# Nanobody substitutions against an OB domain-containing protein from Actinomycetota

The target was an OB domain-containing protein from Actinomycetota: MGIRAFGKRLTADNLEIDSERLCERFKDYDFVNIADLKSRTRTKLAGEIKRMRIKPRSGVPAVELVINDGTGEATIIFSGRRNIPGVDHGKCIMVDGVPHRDGGRLVVLNPAYTLLG

The starting nanobody, numbered sequentially along its chain, was: EVQLVESGGGLVQPGGSLTLSCAASGFTLSSYDLAWYRQAPGKKRELVAYIFIDGGTVYMKSVKGRFTISRDNAKNSVYLQMNSLRAEDTAVYYCAAWNPETGLDYWGQGTLVTVSS

This is the structural model for those sequences.
């Protein structure tokens, strides 16, 4: 019996993927360190969600995530949405998108993403 | 019936190459992120390579430059080209499809790769 819905999770058996181990393994993958991100260059990054809030931007609903990979923080914004299924504080996420500067912070708007747990 | 079926595994000498294939039936891969995972005996399953719907990729550093994940939506398939194989690449390889919006996932049953020194 496995879990096929809500969040990418598997029931424990001889195949096990858990959120703590995926978060601990980010350094083993070819993500770009947040400290090394370059604006306006498509990139791939991952980190632990440290803060999450629903915050309108110019009157449009948005989900803001602040992620940390041990080298820095980046803000991921999903505009036009009030929630992202499975996203919560302490979860890990990887994204593929284009960072840019916004108010002195590094922001990735509406990237491709997946939750790592 | 929904299935992912891996093929192309086998016995290969160090330095050799294999191409793993994974074909989907009962659903269309084009709306899914795709991945190859592997599990060596006595170890937990680990992500090897990931390809987003938009074509961005993530690789384990230990396979970067040796392995290439690709997708062919016309053939409803995902591939893993494995070059310069090493003994530590010995594992059962699983393909997976993941819809980040719904959390729905599918997994294959695995194909064995043995790299014999």
């Amino acid at each position: 019996m496995g879990i096929r819905a809500f969040g990418k999770r598997l029931t424990a058996d001889n195949l096990e993927i858990d959120s703590e181990r995926l978060c601990e393994r980010f350094k083993d993958y070819d993500f770009v360190n947040i400290a090394d991100l370059k604006s306006r260059t498509r990139t791939k990054l991952a980190g632990e969600i440290k803060r999450m809030r629903i915050k309108p931007r110019s009157g449009v609903p948005a989900v803001e995530l602040v992620i940390n990979d041990g080298t820095g923080e980046a803000t991921i914004i999903f505009s036009g949405r009030r929630n992202i299924p499975g996203v919560d504080h302490g979860k890990c996420i990887m994204v593929d998108g284009v960072p840019h500067r916004d108010g002195g912070r590094l922001v990735v708007l509406n990237p491709a993403y997946t939750l790592l747990g | 019936e929904v299935q992912l079926v891996e093929s192309g595994g086998g016995l290969v000498q160090p330095g050799g190459s294999l191409t793993l294939s994974c074909a989907a039936s009962g659903f269309t891969l084009s709306s899914y992120d795709l991945a190859w995972y592997r599990q060596a005996p006595g170890k937990k399953r680990e992500l090897v390579a990931y390809i987003f719907i938009d074509g961005g990729t993530v690789y384990m550093k230990s396979v970067k430059g040796r392995f290439t994940i690709s997708r062919d939506n016309a053939k409803n398939s995902v591939y893993l080209q494995m070059n310069s194989l090493r003994a530590e690449d010995t594992a059962v390889y699983y393909c997976a499809a993941w819809n980040p919006e719904t959390g729905l996932d599918y997994w294959g049953q695995g194909t064995l790769v043995t790299v014999s020194s």

All structures and binding effects described here were predicted by computation, and none was measured in the laboratory.

## 1. Positions 59 and 101

The first design had glutamine in place of Tyr59 and tyrosine in place of Glu101. Tyr59, in CDR2, had hydrogen-bonded through its backbone to target Asp30, while Glu101, in CDR3, had formed a salt bridge with target Arg81.

Predicted affinity was lower, and the starting nanobody remained the baseline. In a shifted pose, Gln59 kept the backbone bonds and added a hydrogen bond to Asp30, while Tyr101 lay against target Ala112. These contacts may not have repaid the lost salt bridge, although neither substitution was tested alone.

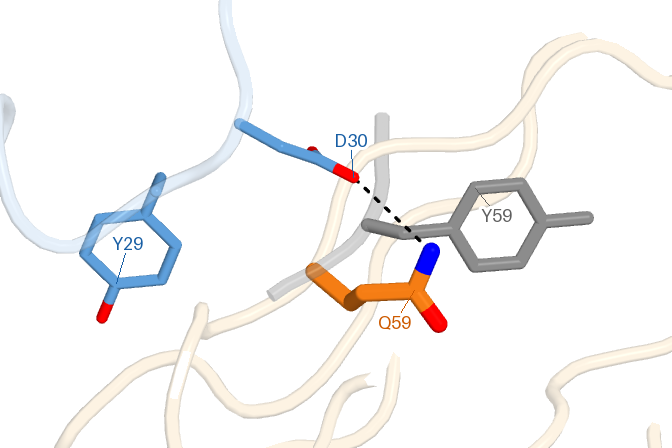
Glutamine in place of Tyr59 near target Tyr29 and Asp30, with the old side chain gray, the new one orange and target residues blue. Dashes in these pictures mark polar contacts in a single prediction; the description keeps to bonds found in a majority of the models.

## 2. Position 98

Glutamine was put in place of Trp98, a CDR3 residue that had hydrogen-bonded to target Thr114.

The modelled interaction became stronger, and this design became the baseline. Gln98 made no persistent target contact, but binder Glu101 now packed against target Tyr113. Removing the bulky indole may have let the loop settle more favorably.

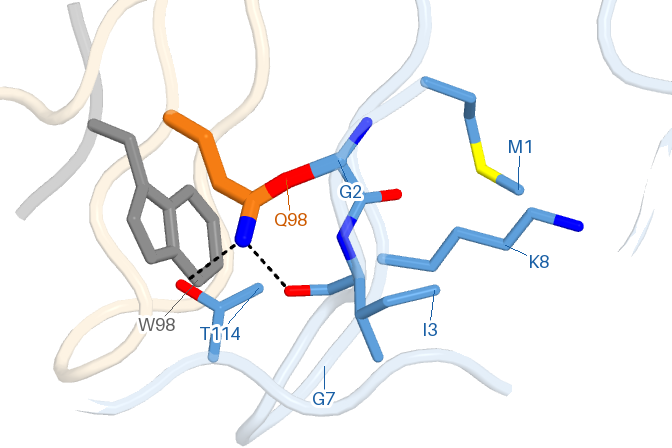
Glutamine in place of Trp98, with target Met1, Gly2, Ile3 and Thr114.

## 3. Positions 56 and 98

This design carried tyrosine in place of Gly56 and histidine in place of Gln98. The glycine had only grazed target Arg42 and Asp96, and the glutamine had lacked a regular partner.

It ranked worse than the baseline. Tyr56 packed against target Lys44 and His98 against target Thr114, but the binder moved, and its Phe52 lost contact with target Asp96, Ala112 and Tyr113. One or both new rings may have displaced more valuable packing than they supplied.

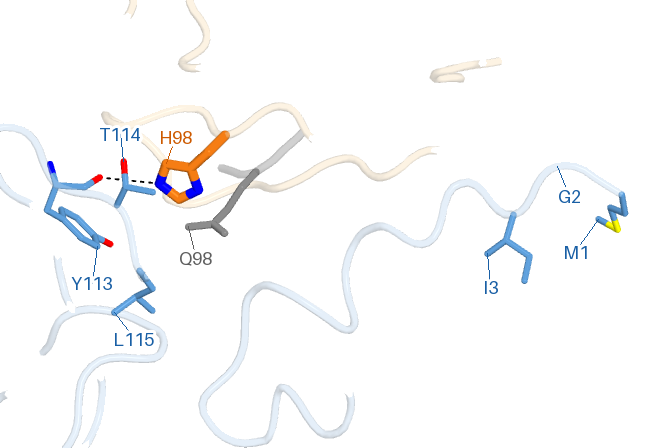
Histidine in place of Gln98, with target residues including Tyr113, Thr114 and Leu115.

## 4. Positions 33 and 54

Histidine was introduced in place of Asp33, and threonine in place of Asp54. Asp33, in CDR1, had scarcely reached target Tyr113 and Thr114. Asp54 had made a backbone hydrogen bond and a salt bridge with target Arg42, but sat near the like charge of target Asp96.

The predicted effect was positive, and both substitutions entered the baseline. His33 hydrogen-bonded to the Tyr113 backbone and Thr54 to Asp96, while a change of pose brought binder Phe52 against target Val95. Exchanging charge repulsion for a hydrogen bond plausibly helped, though the histidine's share could not be separated.

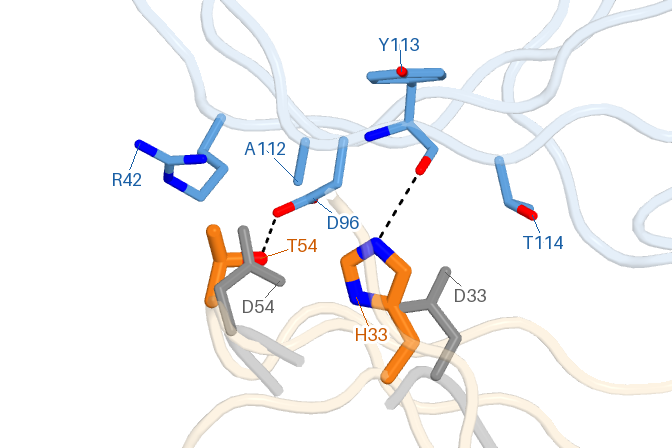
Threonine in place of Asp54 and histidine in place of Asp33, with target Arg42, Asp96, Tyr113 and Thr114.

## 5. Position 56

Threonine was tried in place of Gly56, which had made only glancing contact with target Asp96.

Predicted affinity was essentially unchanged, so the baseline kept glycine. The pose shifted, and Thr56 packed against target Lys44 and Asp96, hydrogen-bonding to the latter. The added contacts did not explain the lack of gain.

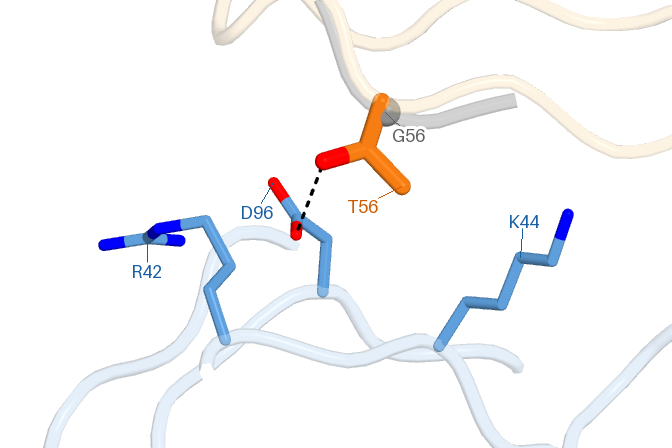
Threonine in place of Gly56, with target Arg42, Lys44 and Asp96.

## 6. Positions 33, 50, 52 and 101

This design combined phenylalanine in place of His33, arginine in place of Tyr50, tyrosine in place of Phe52 and threonine in place of Glu101. His33 had bonded to the backbone of target Tyr113, and Glu101 had paired with target Arg81. Tyr50 had rested on target Met94 and Thr114, and Phe52 on target Met94, Val95, Asp96, Ala112 and Tyr113.

It ranked far worse and could not be placed reliably on the target. No new contacts could be assigned, but adding charge and polarity where the CDR2 rings had packed was a possible cause.

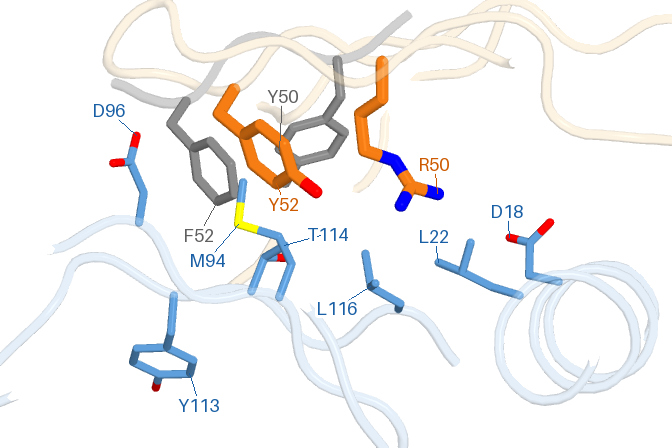
Tyrosine in place of Phe52 and arginine in place of Tyr50, with target Met94, Asp96, Tyr113 and Thr114.

## 7. Positions 52, 56, 57 and 98

The substitutions were valine in place of Phe52, alanine in place of Gly56, glutamine in place of Thr57 and leucine in place of Gln98. Phe52 had covered the target strands around Met94 and Tyr113, Gly56 had grazed target Asp96, and the Thr57 backbone had bonded to target Lys44. In this baseline, Gln98 hydrogen-bonded to target Thr114.

The modelled interaction was far weaker. In the altered pose, Val52 hardly reached Met94, Ala56 only brushed Asp96, Gln57 kept the backbone bond, and Leu98 had no lasting contact. Loss of the phenyl ring probably contributed.

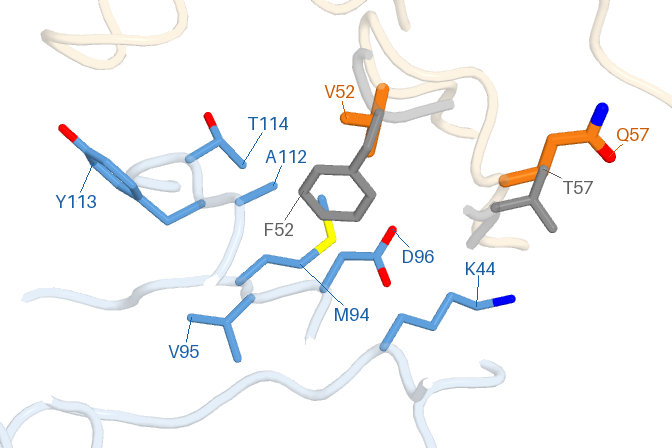
Valine in place of Phe52 and glutamine in place of Thr57, with target Lys44, Met94, Asp96 and Tyr113.

## 8. Positions 52 and 98

Isoleucine in place of Phe52 was paired with phenylalanine in place of Gln98. The old residues had supplied, respectively, the packing across the target strands and the hydrogen bond to target Thr114.

The predicted effect was strongly negative. Ile52 packed only against target Asp96, and Phe98 made marginal contact with Thr114. As the binder shifted, its His33 reached Thr114 but its Thr54 lost the bond to Asp96. Hydrophobicity alone seemed insufficient at position 52, although Phe98 may have shared the blame.

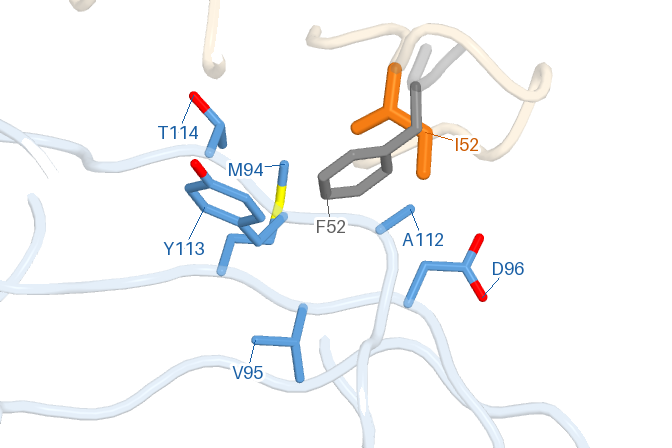
Isoleucine in place of Phe52, with target Met94, Val95, Asp96, Ala112 and Tyr113.

## 9. Positions 56, 101, 102 and 103

This design had threonine in place of Gly56, tryptophan in place of Glu101, leucine in place of Thr102 and alanine in place of Gly103. Gly56 had skimmed target Asp96 and Glu101 had paired with target Arg81, whereas the others had no consistent contact.

Predicted affinity was higher, and all four substitutions were carried forward. The pose adjusted, with Trp101 packing against target Phe78, Arg81, Ile84 and Tyr113, and binder Pro100 against target Thr114. Thr56 made the same contacts as in design 5, Leu102 found no stable partner, and Ala103 brushed target Pro85. Since Thr56 alone had been neutral, the indole covering a largely nonpolar patch was a plausible, though unisolated, source of the gain.

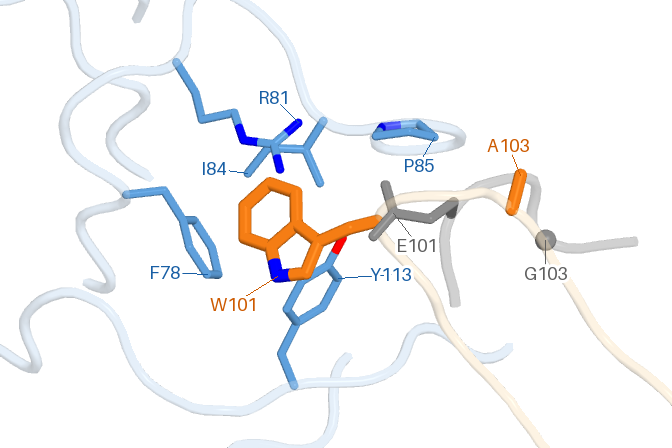
Tryptophan in place of Glu101 and alanine in place of Gly103, with target Phe78, Arg81, Ile84, Pro85 and Tyr113.

## 10. Positions 52 and 58

Methionine went in place of Phe52, and tyrosine in place of Val58. Phe52 had spanned the target strands, and Val58 had nestled against target Tyr29, Phe31 and Lys44.

The design ranked worse than the new baseline. Met52 retained the ring's contacts except target Asp96. Tyr58 lost Tyr29 but reached target Met94 and hydrogen-bonded to the backbone of target Val95. A flexible chain at 52 or extra bulk at 58 may have fitted less snugly.

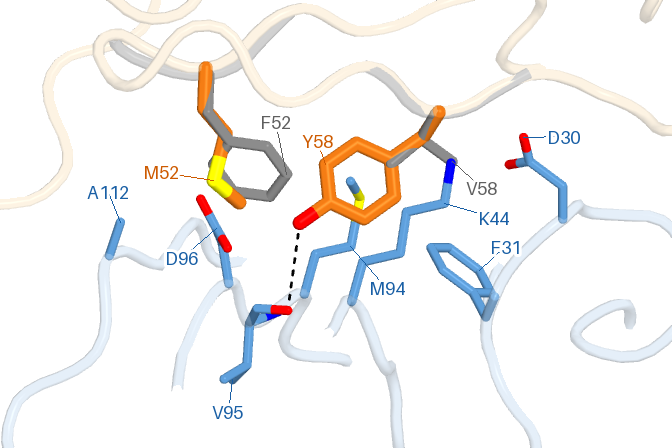
Methionine in place of Phe52 and tyrosine in place of Val58, with target Phe31, Lys44, Met94 and Val95, and the old binder laid onto the new pose.

## 11. Positions 58 and 101

Asparagine in place of Val58 was combined with glutamate in place of Trp101. The valine had touched target Tyr29, Phe31 and Lys44, and the tryptophan had covered the patch around target Phe78.

The modelled interaction weakened. Asn58 exchanged Tyr29 for target Met94, while Glu101 restored the salt bridge with target Arg81 and touched target Tyr113 but not Phe78 or Ile84. Reduced nonpolar packing at either site could have been responsible.

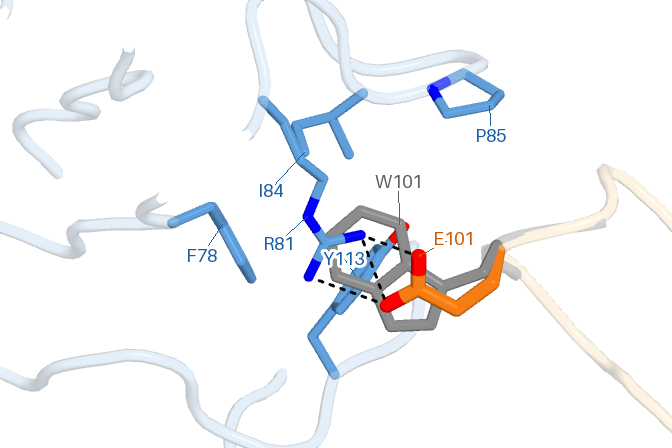
Glutamate in place of Trp101, with target Phe78, Arg81, Ile84 and Tyr113.

## 12. Position 52

Valine in place of Phe52 was now tested alone. The ring had lain across target Met94, Val95, Asp96, Ala112 and Tyr113.

Predicted affinity was far lower. Val52 reached only Met94 and Asp96, and the pose changed, bringing binder Leu47 against target Leu22. This isolated the importance of Phe52, probably because a short, branched side chain could not bridge the strands as a broad ring did.

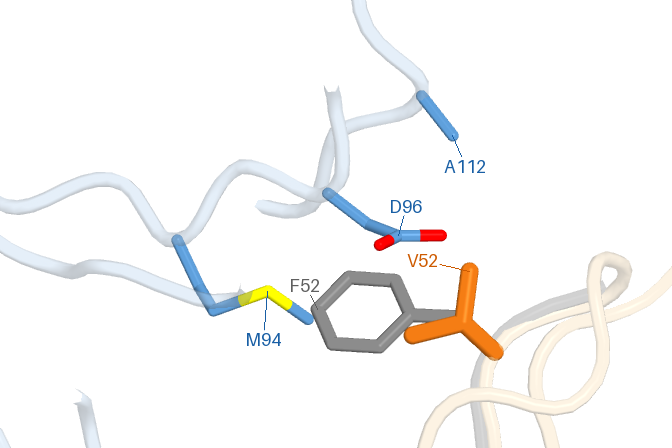
Valine in place of Phe52, with target Met94, Asp96 and Ala112, and the old binder superimposed on the new pose.

## 13. Position 59

Serine was put in place of Tyr59, whose main chain had hydrogen-bonded to target Asp30.

The design ranked about level with the baseline and was not adopted. Ser59 preserved the same bonds, suggesting that this position worked through its backbone and had little need of the ring.

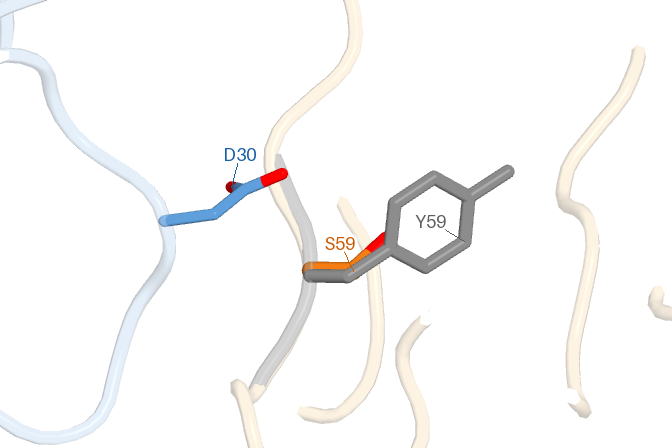
Serine in place of Tyr59, with target Asp30.

## 14. Position 103

Arginine was tried in place of Ala103, which had lightly touched target Pro85.

The predicted effect was neutral, and alanine stayed. Arg103 packed against Pro85 but formed no salt bridge, so the contact may have been worth little more than the cost of ordering a long side chain.

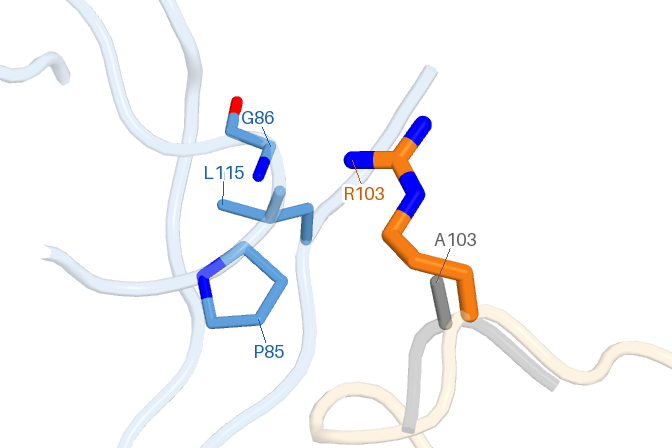
Arginine in place of Ala103, with target Pro85, Gly86 and Leu115.

## 15. Position 101

This design had phenylalanine in place of Trp101, which had packed against target Phe78, Arg81, Ile84 and Tyr113.

The modelled interaction was about as strong as before, and the baseline stood. Phe101 reached the same residues, implying that a smaller aromatic ring served the patch equally well.

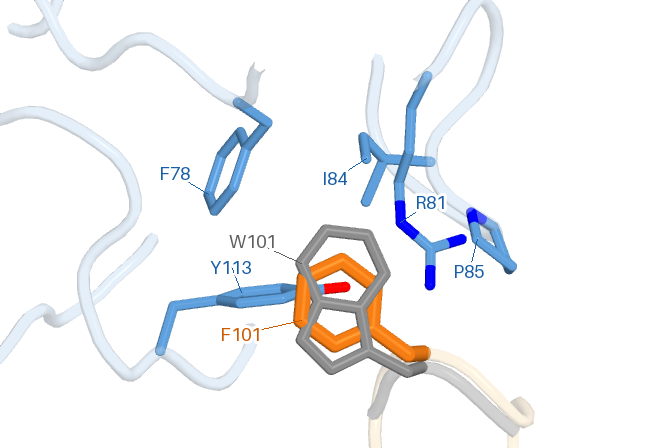
Phenylalanine in place of Trp101, with target Phe78, Arg81, Ile84 and Tyr113.

## 16. Positions 59 and 101

Lysine in place of Tyr59 accompanied aspartate in place of Trp101. The tyrosine had made backbone bonds to target Asp30, and the tryptophan had occupied the target's Phe78 patch.

Predicted affinity changed little, and neither substitution was kept. Lys59 preserved the backbone bonds, although binder Lys64 lost its salt bridge to Asp30 and its proximity to the like-charged target Lys44. Asp101 formed a salt bridge with target Arg81 and a hydrogen bond with target Tyr113. These polar contacts may have replaced the ring's packing, though compensation from Lys59 could not be excluded.

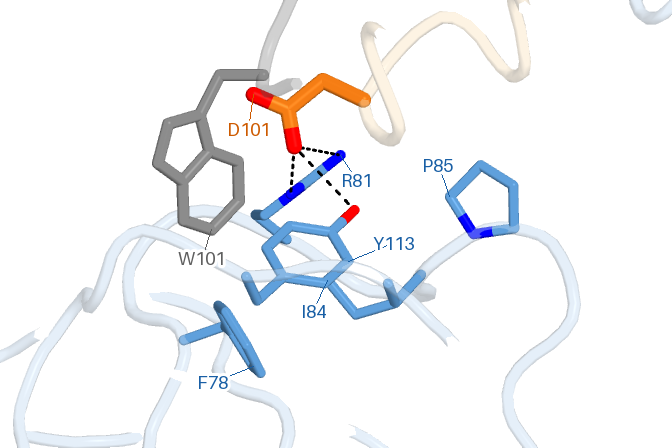
Aspartate in place of Trp101, with target Phe78, Arg81, Ile84 and Tyr113.

## 17. Positions 50, 54, 56 and 58

CDR2 received arginine in place of Tyr50, leucine in place of Thr54, alanine in place of Thr56 and glutamine in place of Val58. Tyr50 had rested on target Met94 and Thr114, both threonines had hydrogen-bonded to target Asp96, and Val58 had met target Tyr29, Phe31 and Lys44.

The design ranked far worse, with no dependable binding geometry. Losing the hydroxyls that served Asp96 may have compounded disrupted packing. Arg50 was shared with design 6, which made it suspect without establishing it as the cause.

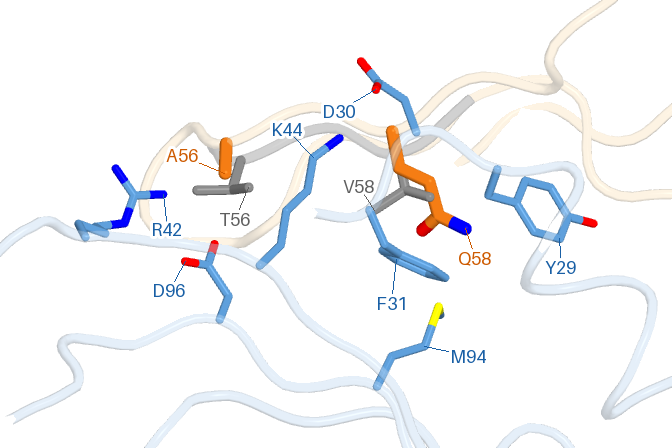
Glutamine in place of Val58 and alanine in place of Thr56, with target Tyr29, Phe31, Lys44 and Asp96.

## 18. Positions 31, 56, 98 and 101

This design carried threonine in place of Ser31, serine in place of Thr56, phenylalanine in place of Gln98 and glutamate in place of Trp101. Ser31 had lacked a regular contact, Thr56 had engaged target Lys44 and Asp96, Gln98 had bonded to target Thr114, and Trp101 had covered the target's Phe78 patch.

The predicted effect was negative. In a shifted pose, Thr31 remained unengaged, Ser56 held Asp96 but lost Lys44, and Phe98 merely grazed Thr114. Glu101 paired with target Arg81 and touched target Tyr113. Several losses of packing and hydrogen bonding may have added up.

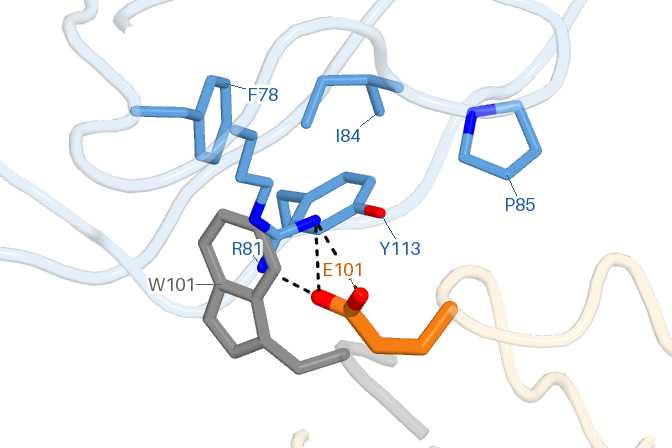
Glutamate in place of Trp101, with target Phe78, Arg81, Ile84, Pro85 and Tyr113.

## 19. Positions 33 and 101

Tryptophan was put in place of His33, and glutamate in place of Trp101. His33 had bonded to the backbone of target Tyr113, while Trp101 had packed against that residue and target Phe78, Arg81 and Ile84.

Predicted affinity was lower. Trp33 kept the hydrogen bond, and Glu101 again paired with Arg81 and touched Tyr113 without reaching Phe78 or Ile84. That lost packing was the more visible explanation, although added bulk at 33 could also have mattered.

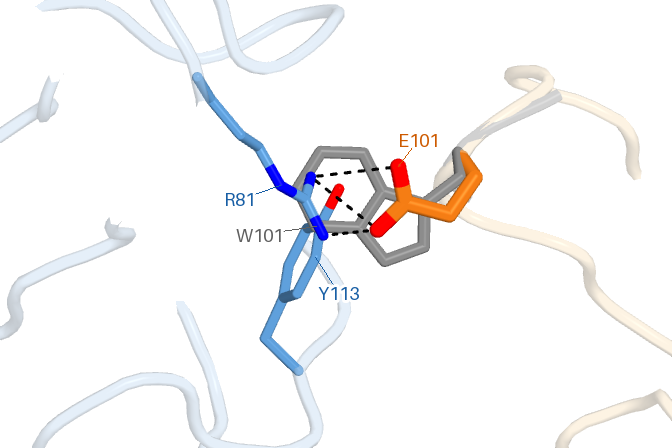
Glutamate in place of Trp101, with target Arg81 and Tyr113, and the old binder overlaid on the new pose.

## What the predictions favored

Design 9 was the best overall and ranked far better than the starting nanobody. It carried His33, Thr54, Thr56, Gln98, Trp101, Leu102 and Ala103, and its interface was predicted with confidence.

Its sequence was: EVQLVESGGGLVQPGGSLTLSCAASGFTLSSYHLAWYRQAPGKKRELVAYIFITGTTVYMKSVKGRFTISRDNAKNSVYLQMNSLRAEDTAVYYCAAQNPWLALDYWGQGTLVTVSS

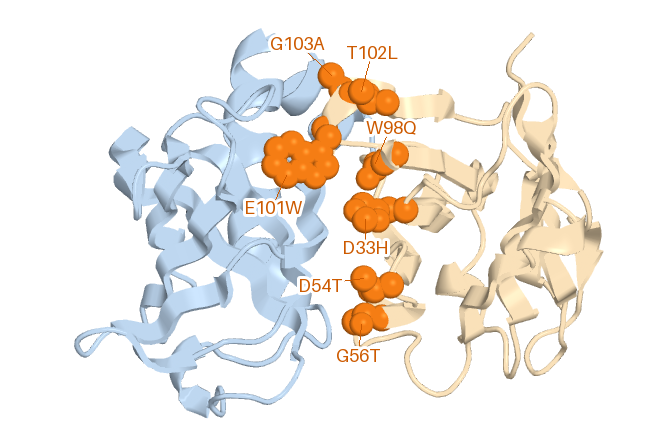
The final complex, with the target pale blue, the binder pale orange and side chains that differ from the start as orange spheres.

The predictions most clearly favored phenylalanine at binder position 52, spanning the target strands that bear Met94 and Tyr113. Tyr50 and Val58 extended this packing, and every design replacing either ranked worse, though always with other substitutions. Near target Asp96, the favored designs had a small, neutral hydrogen-bond donor at 54, while 56 accepted glycine or threonine. Histidine at 33 and glutamine at 98 supplied hydrogen bonds to target Tyr113 and Thr114, respectively.

At binder position 101, tryptophan and phenylalanine suited the target's Phe78 patch about equally, and aspartate was tolerated alongside Lys59. Positions 59 and 103 allowed variation. The framework residues Leu47, Met60, Lys61 and Lys64 contacted the target segment from Lys27 to Asp30, but were never varied.

The predictions argued most directly against shrinking Phe52 to valine and against tryptophan at 98. With less certainty, because these were only compared in combinations, they also disfavored other rings at 98, arginine at 50, aspartate at 54 and a return to glutamate at 101.